An arginine on a loop of the target, a bacterial Phage-Barnase-EndoU-ColicinE5/D-RelE like nuclease 3 domain-containing protein, marked the site occupied by a 118-residue nanobody. All structures and binding changes described here were computational predictions, not experimental observations.

Target sequence: MVTDILPENILFEVEDVFGKKVRTTKSYWQKIKTDKHRELKFEFQDVIRTLQNPDEVNLSVRDKYIRLFFKNFERETLIVLVKYLNDHGFVVTVYQTTKAKRKGEKLWPK

Starting nanobody, numbered sequentially along its chain: QLQLVESGGGLVQAGGSLRLSCTASGSTITMGWFRQGPGKEREFVASIFGDTDSTYYADSVKGRFTISRDNAKNTLYLQMNSLKSEDTAVYYCAAMSVSSLSAGHNHWGKGTRVTVSS

The predicted pose of the binder on its target:
Amino acid sequence: MVTDILPENILFEVEDVFGKKVRTTKSYWQKIKTDKHRELKFEFQDVIRTLQNPDEVNLSVRDKYIRLFFKNFERETLIVLVKYLNDHGFVVTVYQTTKAKRKGEKLWPK
Amino acid sequence: QLQLVESGGGLVQAGGSLRLSCTASGSTITMGWFRQGPGKEREFVASIFGDTDSTYYADSVKGRFTISRDNAKNTLYLQMNSLKSEDTAVYYCAAMSVSSLSAGHNHWGKGTRVTVSS
């Protein structure tokens, strides 16, 4: 089902390295930040930075409509998961890690 | 829809070991374990992100518990060593999946009981 999105609830919509518009909402970002199984040390500006200037983007091995955007920061890598429908994407979630195997097809850089 | 079936719970002596299993009926992005002890809120135990094999552990279990996944069987494992009385809880398998029309959605198993006797 489509989530209930009001105009004032949009947190950002930006163009990623593939020229696709990727968005999330204020309410959904709060859910990501408050996920109680891990403390997220990144802010939404870091997500934007990752979408627009990733170090690598891979296709998910679990869902062909999901791309994983990797960006290395000083101590950890941020991984932004984006699910696409046509030319639009939605931020599904984010992960932070010091260890990440790269399993899927590399889509960026070429 | 997505089903998660846990097994492997039981009664075990302090210092002992137990292995929990969870079989998923379909594809998942992330799988993990939560637990709820008597009179406590449900708490995170461990998770594994299938696309990178990245693992995450609560501080209280780090070094004692090991999460792993057999992708061919869609089965998640939790190897629990050096068990303590405070590990007594109902352990829930959890998984995240994403449909083409929605953001990620968490699914929960019915739980398996672990009792650690002193």
């Amino acid at each position: 089902m489509v989530t209930d999105i009001l105009p004032e609830n949009i947190l950002f919509e930006v163009e990623d390295v593939f020229g696709k518009k990727v968005r999330t909402t204020k309410s959904y970002w709060q859910k990501i930040k408050t996920d109680k199984h891990r403390e997220l040390k990144f802010e939404f500006q870091d997500v934007i930075r990752t979408l627009q200037n990733p170090d690598e983007v891979n296709l998910s091995v679990r869902d062909k409509y999901i791309r994983l955007f990797f960006k290395n920061f000083e101590r950890e890598t941020l991984i932004v998961l984006v699910k696409y429908l046509n030319d639009h994407g939605f931020v599904v979630t984010v992960y932070q890690t010091t260890k990440a195997k790269r399993k899927g097809e590399k889509l960026w850089p070429k | 829809q997505l089903q998660l079936v846990e097994s492997g719970g039981g009664l075990v002596q302090a210092g002992g070991s137990l292995r929990l299993s969870c079989t998923a009926s379909g594809s998942t992005i992330t799988m993990g374990w939560f637990r709820q002890g008597p009179g406590k809120e449900r708490e995170f135990v461990a998770s594994i992100f299938g696309d990178t094999d990245s693992t995450y552990y609560a501080d209280s279990v780090k070094g004692r518990f090991t999460i792993s996944r057999d992708n061919a069987k869609n089965t998640l494992y939790l190897q629990m060593n050096s068990l303590k009385s405070e590990d007594t809880a109902v352990y829930y398998c959890a998984a995240m999946s994403v449909s083409s029309l929605s953001a990620g959605h968490n699914h929960w198993g019915k739980g398996t009981r672990v009792t650690v006797s002193s």

That arginine, target R62, made hydrogen bonds with binder S27 and T28. Elsewhere, binder F49 lay against a strand surface formed by target L68, I79, L81 and Y95. Every replacement was made in the binder, starting from the best design so far, the incumbent.

In round 1, with G50→E, V98→K and L101→F present, the binder's predicted hold loosened greatly. No reliable pose emerged. G50 had formed a backbone hydrogen bond with target K103, V98 had rested against target I66, K83 and V92, and L101 had lacked a steady partner. A lysine may have suited that partly hydrophobic, partly cationic patch poorly, although its effect was not isolated.

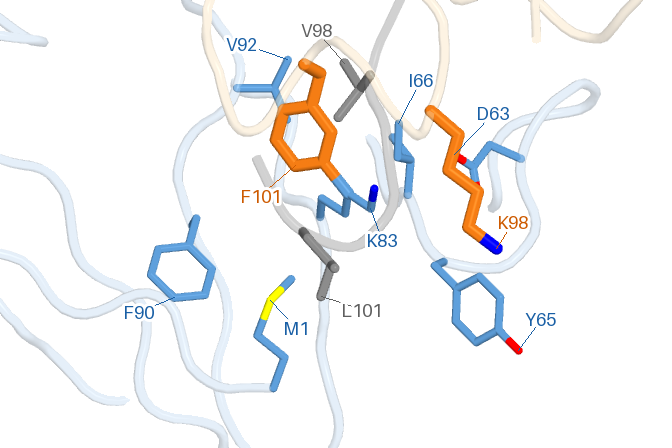
V98→K and L101→F are shown near target I66, K83 and V92, with old side chains gray, new ones orange and target residues blue. Each close-up shows one of several predicted models, with close polar atoms joined by dashes; the text follows the consensus of the predictions, so the two can differ.

In round 2, the A103→F variant was compared with the incumbent, and its predicted binding was far better. Alanine had touched only target Y28, whereas phenylalanine also reached K31, suggesting that the ring covered this helical surface more fully. Binder V98 exchanged packing against target K83 and V92 for R62 and D63. This variant became the incumbent.

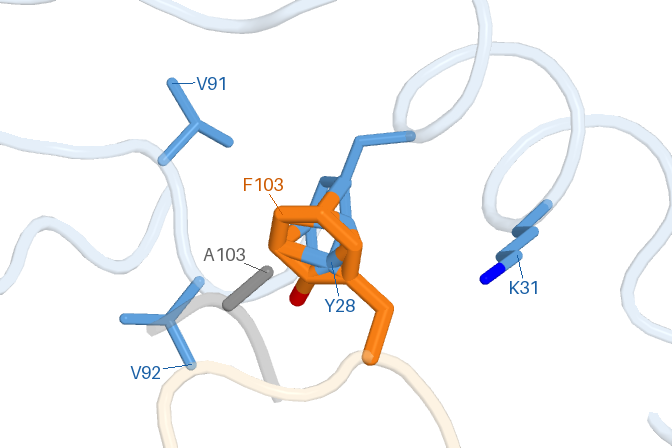
A103→F is shown near target Y28 and K31, with the old binder laid onto the new pose.

Computed affinity after F49→Q and Y56→E, in round 3, was reduced. Q49 kept the phenylalanine's contact with target Y95 but lost that with R38. E56 gained a salt bridge to target R38 and a hydrogen bond to H37, while giving up the tyrosine's bond to the target Q96 backbone. The pose shifted, and the new polar contacts apparently did not compensate for the missing rings.

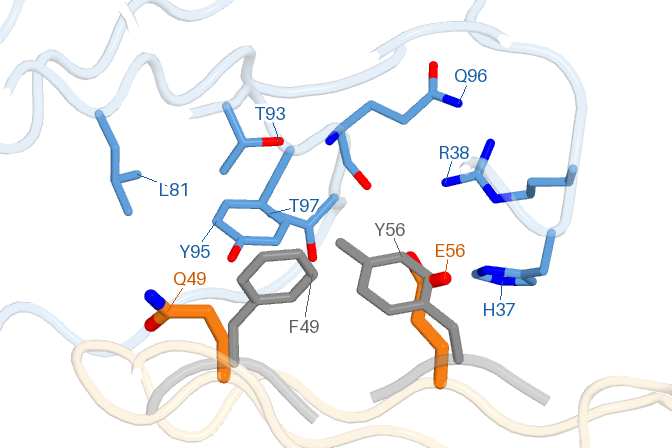
F49→Q and Y56→E are shown with target H37, R38, Y95 and Q96.

In round 4, the model indicated that D51→E, D53→Y and Y56→M greatly weakened the interface. The variant could not be placed with confidence. D51 had hydrogen-bonded to target S60 and the V61 backbone, D53 had formed salt bridges with target K101 and K103, and Y56 had bonded to target Q96. Lengthening the first side chain, neutralizing the second or removing the hydroxyl of the third could each have contributed.

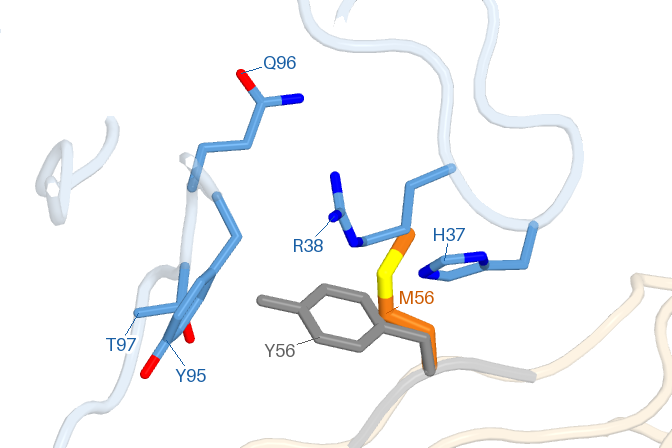
Y56→M is shown near target R38 and Q96, with the variant laid onto the earlier pose.

Predicted binding with F103→V worsened in round 5. Valine touched target V92 instead of Y28 and K31. The short, branched side chain probably could not reach as far as the ring, so hydrophobicity alone seemed insufficient.

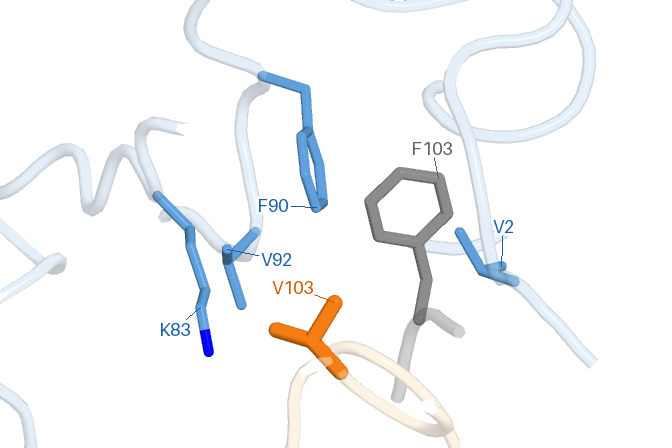
F103→V is shown near target K83 and V92, with the old binder laid onto the new pose.

In round 6, once T30→R and G50→P were present, the modelled hold on the target tightened. T30 had no steady partner in the incumbent, whereas R30 formed a salt bridge with target D35 and lay against H37. P50 preserved the backbone hydrogen bond to target K103 and added contact with R62. Charge pairing, a stiffer loop or both may have helped, and the pair was carried forward.

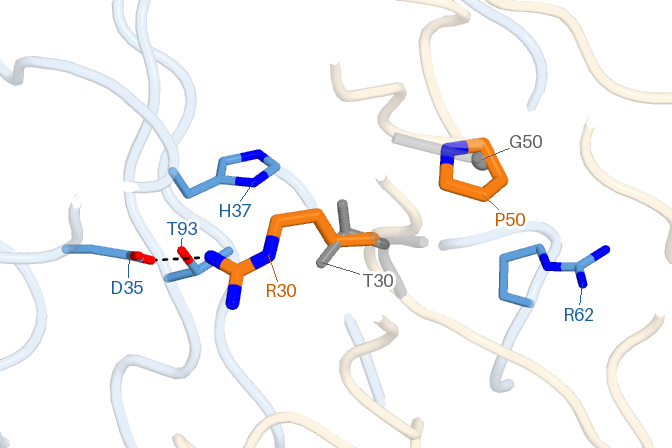
T30→R and G50→P are shown with target D35, H37 and R62.

Round 7 set the S54→L variant against the incumbent, and its computed binding was far worse. Leucine retained the serine's contact with target Y95 and added T97, but binder S27 and T28 lost their hydrogen bonds to target R62. The extra bulk may have nudged the binder away from its other anchors.

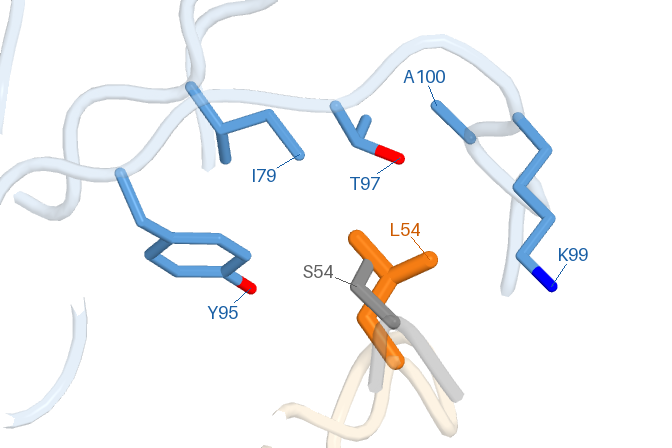
S54→L is shown with target Y95, T97 and A100.

In round 8, expected affinity after D51→W and S100→W fell sharply. The model found no dependable pose. S100 had only grazed target K83, whereas D51 had fitted against target S60 and L68. A bulky indole probably could not reproduce the aspartate's fit and hydrogen bonds, though neither tryptophan was tested alone.

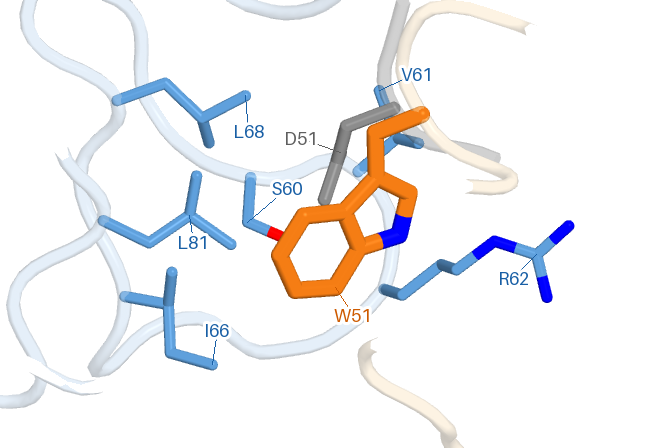
D51→W is shown with target S60, V61 and L68.

According to the model, M96→F in round 9 left the interface about as strong as before. A marginal contact with target V92 became firmer packing, but gains elsewhere came with losses, including the bond from binder S27 to target R62. These changes may have cancelled, and M96 was retained.

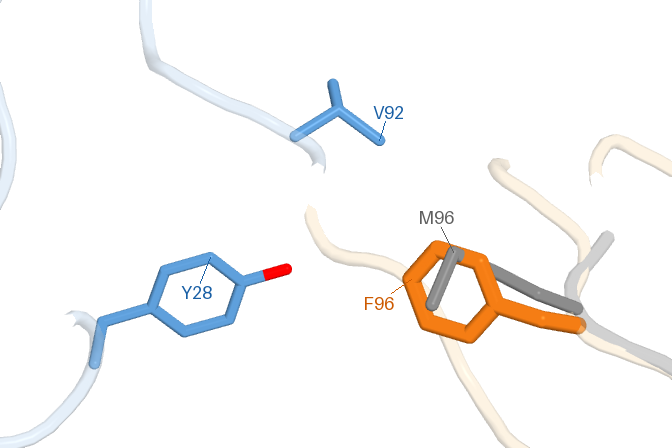
M96→F is shown with target Y28 and V92.

In round 10, predicted binding with F103→Y improved. Phenylalanine had by then settled against target K83 and V92, whereas tyrosine lay against target Y28. Binder F34, S47 and T52 gained contacts with target K36, H37 and I79, respectively. No hydrogen bond appeared for the new hydroxyl, so the benefit may have come from altered seating. This variant became the incumbent.

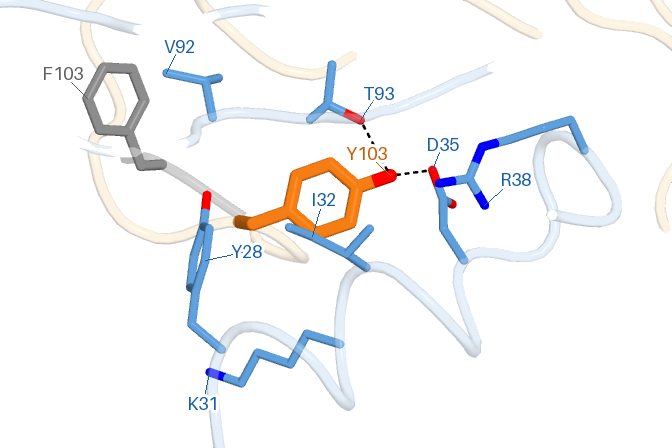
F103→Y is shown with target Y28, K31 and V92.

With Y56→N and A94→V present in round 11, the predicted hold stayed about the same. N56 still touched target R38 but lost the tyrosine's contacts with target Y95 and Q96, while V94, like alanine, only brushed target H37. A new hydrogen bond from binder S54 to target T97 may have offset the losses. Neither replacement was kept.

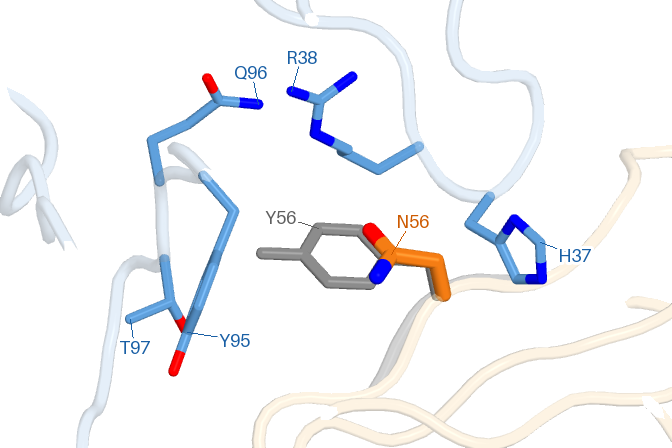
Y56→N is shown with target R38, Y95 and Q96.

The round 12 variant, R30→N with A94→L, was predicted to bind far worse than the incumbent. N30 remained against target H37 but lacked the salt bridge to D35. L94 made fuller contact with target H37, which binder F34 no longer touched. Loss of the charge pair, crowding around the histidine or both could have been responsible.

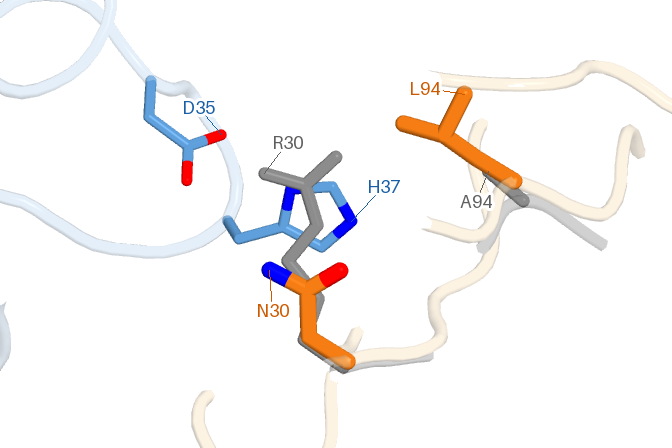
R30→N and A94→L are shown with target D35 and H37.

Modelled affinity after F49→Y and M96→K declined in round 13. Y49 stayed against target Y95 and added a hydrogen bond to R38, while K96, like methionine, scarcely reached target Y28 and V92. Binder T52 lost its packing against target I79 and Y95. The cost of partly burying a hydroxyl or a charge may have outweighed the new bond.

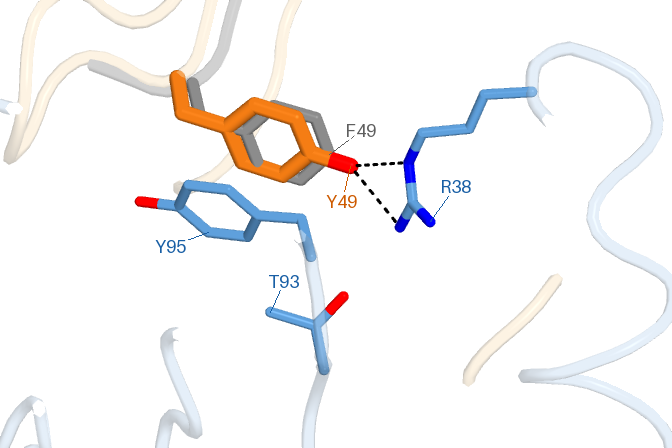
F49→Y is shown with target R38, T93 and Y95.

In round 14, the model indicated that D51→N greatly weakened the interface. No trustworthy pose remained. Asparagine is nearly the same size as aspartate, so the hydrogen bonds to target S60 and the V61 backbone probably depended on a carboxylate, in which both oxygens are acceptors.

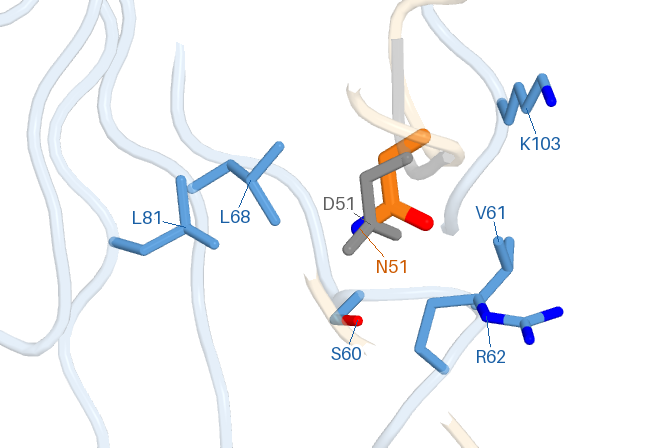
D51→N is shown near target S60, V61 and L68, with the variant laid onto the earlier pose.

Computed binding with F49→L worsened greatly in round 15. Leucine kept the contact with target Y95 and added I79 and L81, yet binder R30 lost its salt bridge to target D35, and binder S27 its bond to target R62. Accommodating the smaller side chain may have drawn the binder away from these polar partners.

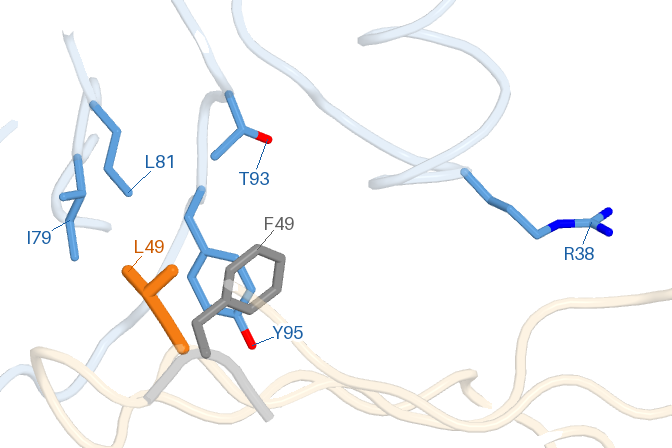
F49→L is shown with target I79, L81 and Y95.

In round 16, with M31→Q, Y103→F and N106→D present, the predicted hold tightened. F103 kept the tyrosine's contact with target Y28 and added K83 and V92, and binder T28 gained another hydrogen bond to target R62. Binder positions 31 and 106 only skimmed target H37 before and after. Because tyrosine had outperformed phenylalanine in round 10, the accompanying replacements may have mattered, but their contacts did not explain how. All three were kept.

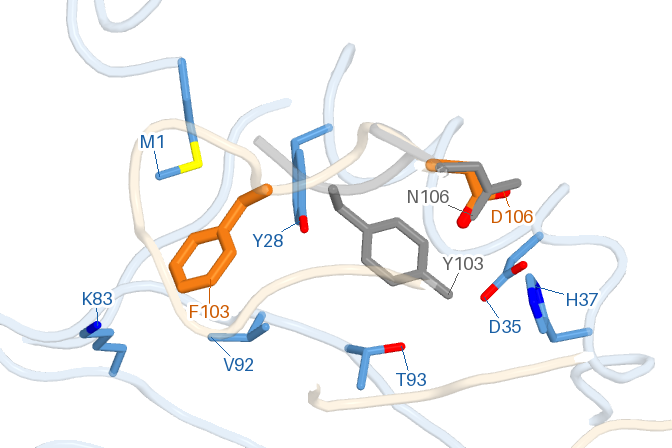
Y103→F and N106→D are shown with target Y28, H37, K83 and V92.

The round 16 variant was the best overall. It differed from the start by T30→R, M31→Q, G50→P, A103→F and N106→D, and had far better predicted binding and a confidently modelled interface.

Final sequence: QLQLVESGGGLVQAGGSLRLSCTASGSTIRQGWFRQGPGKEREFVASIFPDTDSTYYADSVKGRFTISRDNAKNTLYLQMNSLKSEDTAVYYCAAMSVSSLSFGHDHWGKGTRVTVSS

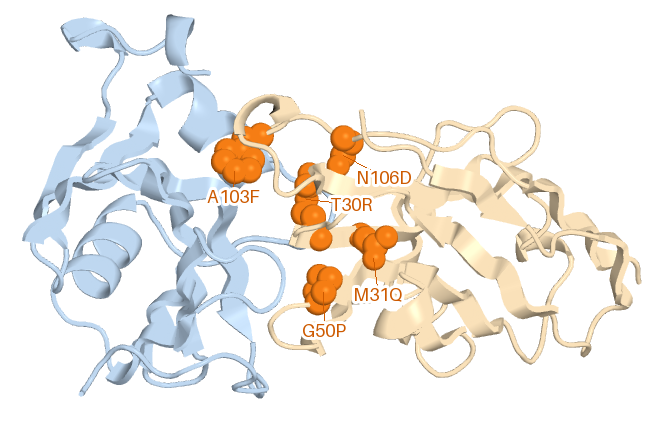
The whole final complex is shown with the target pale blue, the binder pale orange and side chains that differ from the start as orange spheres.

Overall, the predictions favored a binder that combined aromatic packing with closely fitted polar contacts. Single replacements supported aspartate at binder position 51, facing target S60 and V61; phenylalanine at 49, against target Y95; a small serine at 54; and phenylalanine or tyrosine at 103, near target Y28. Combined replacements gave less direct support to arginine at 30, paired with target D35, and proline at 50, beside target R62. The preferred interface also kept binder D53 paired with target K101 and K103, binder V98 against target I66, and binder S27 and T28 bonded to target R62, while binder positions 56, 94 and 96 tolerated some change.

The predictions disfavored removing the carboxylate at 51, substituting aliphatic side chains for the rings at 49 or 103, and adding bulk at 54. Extra local packing brought no predicted benefit when it cost the hydrogen bonds to target R62 or the salt bridge to target D35.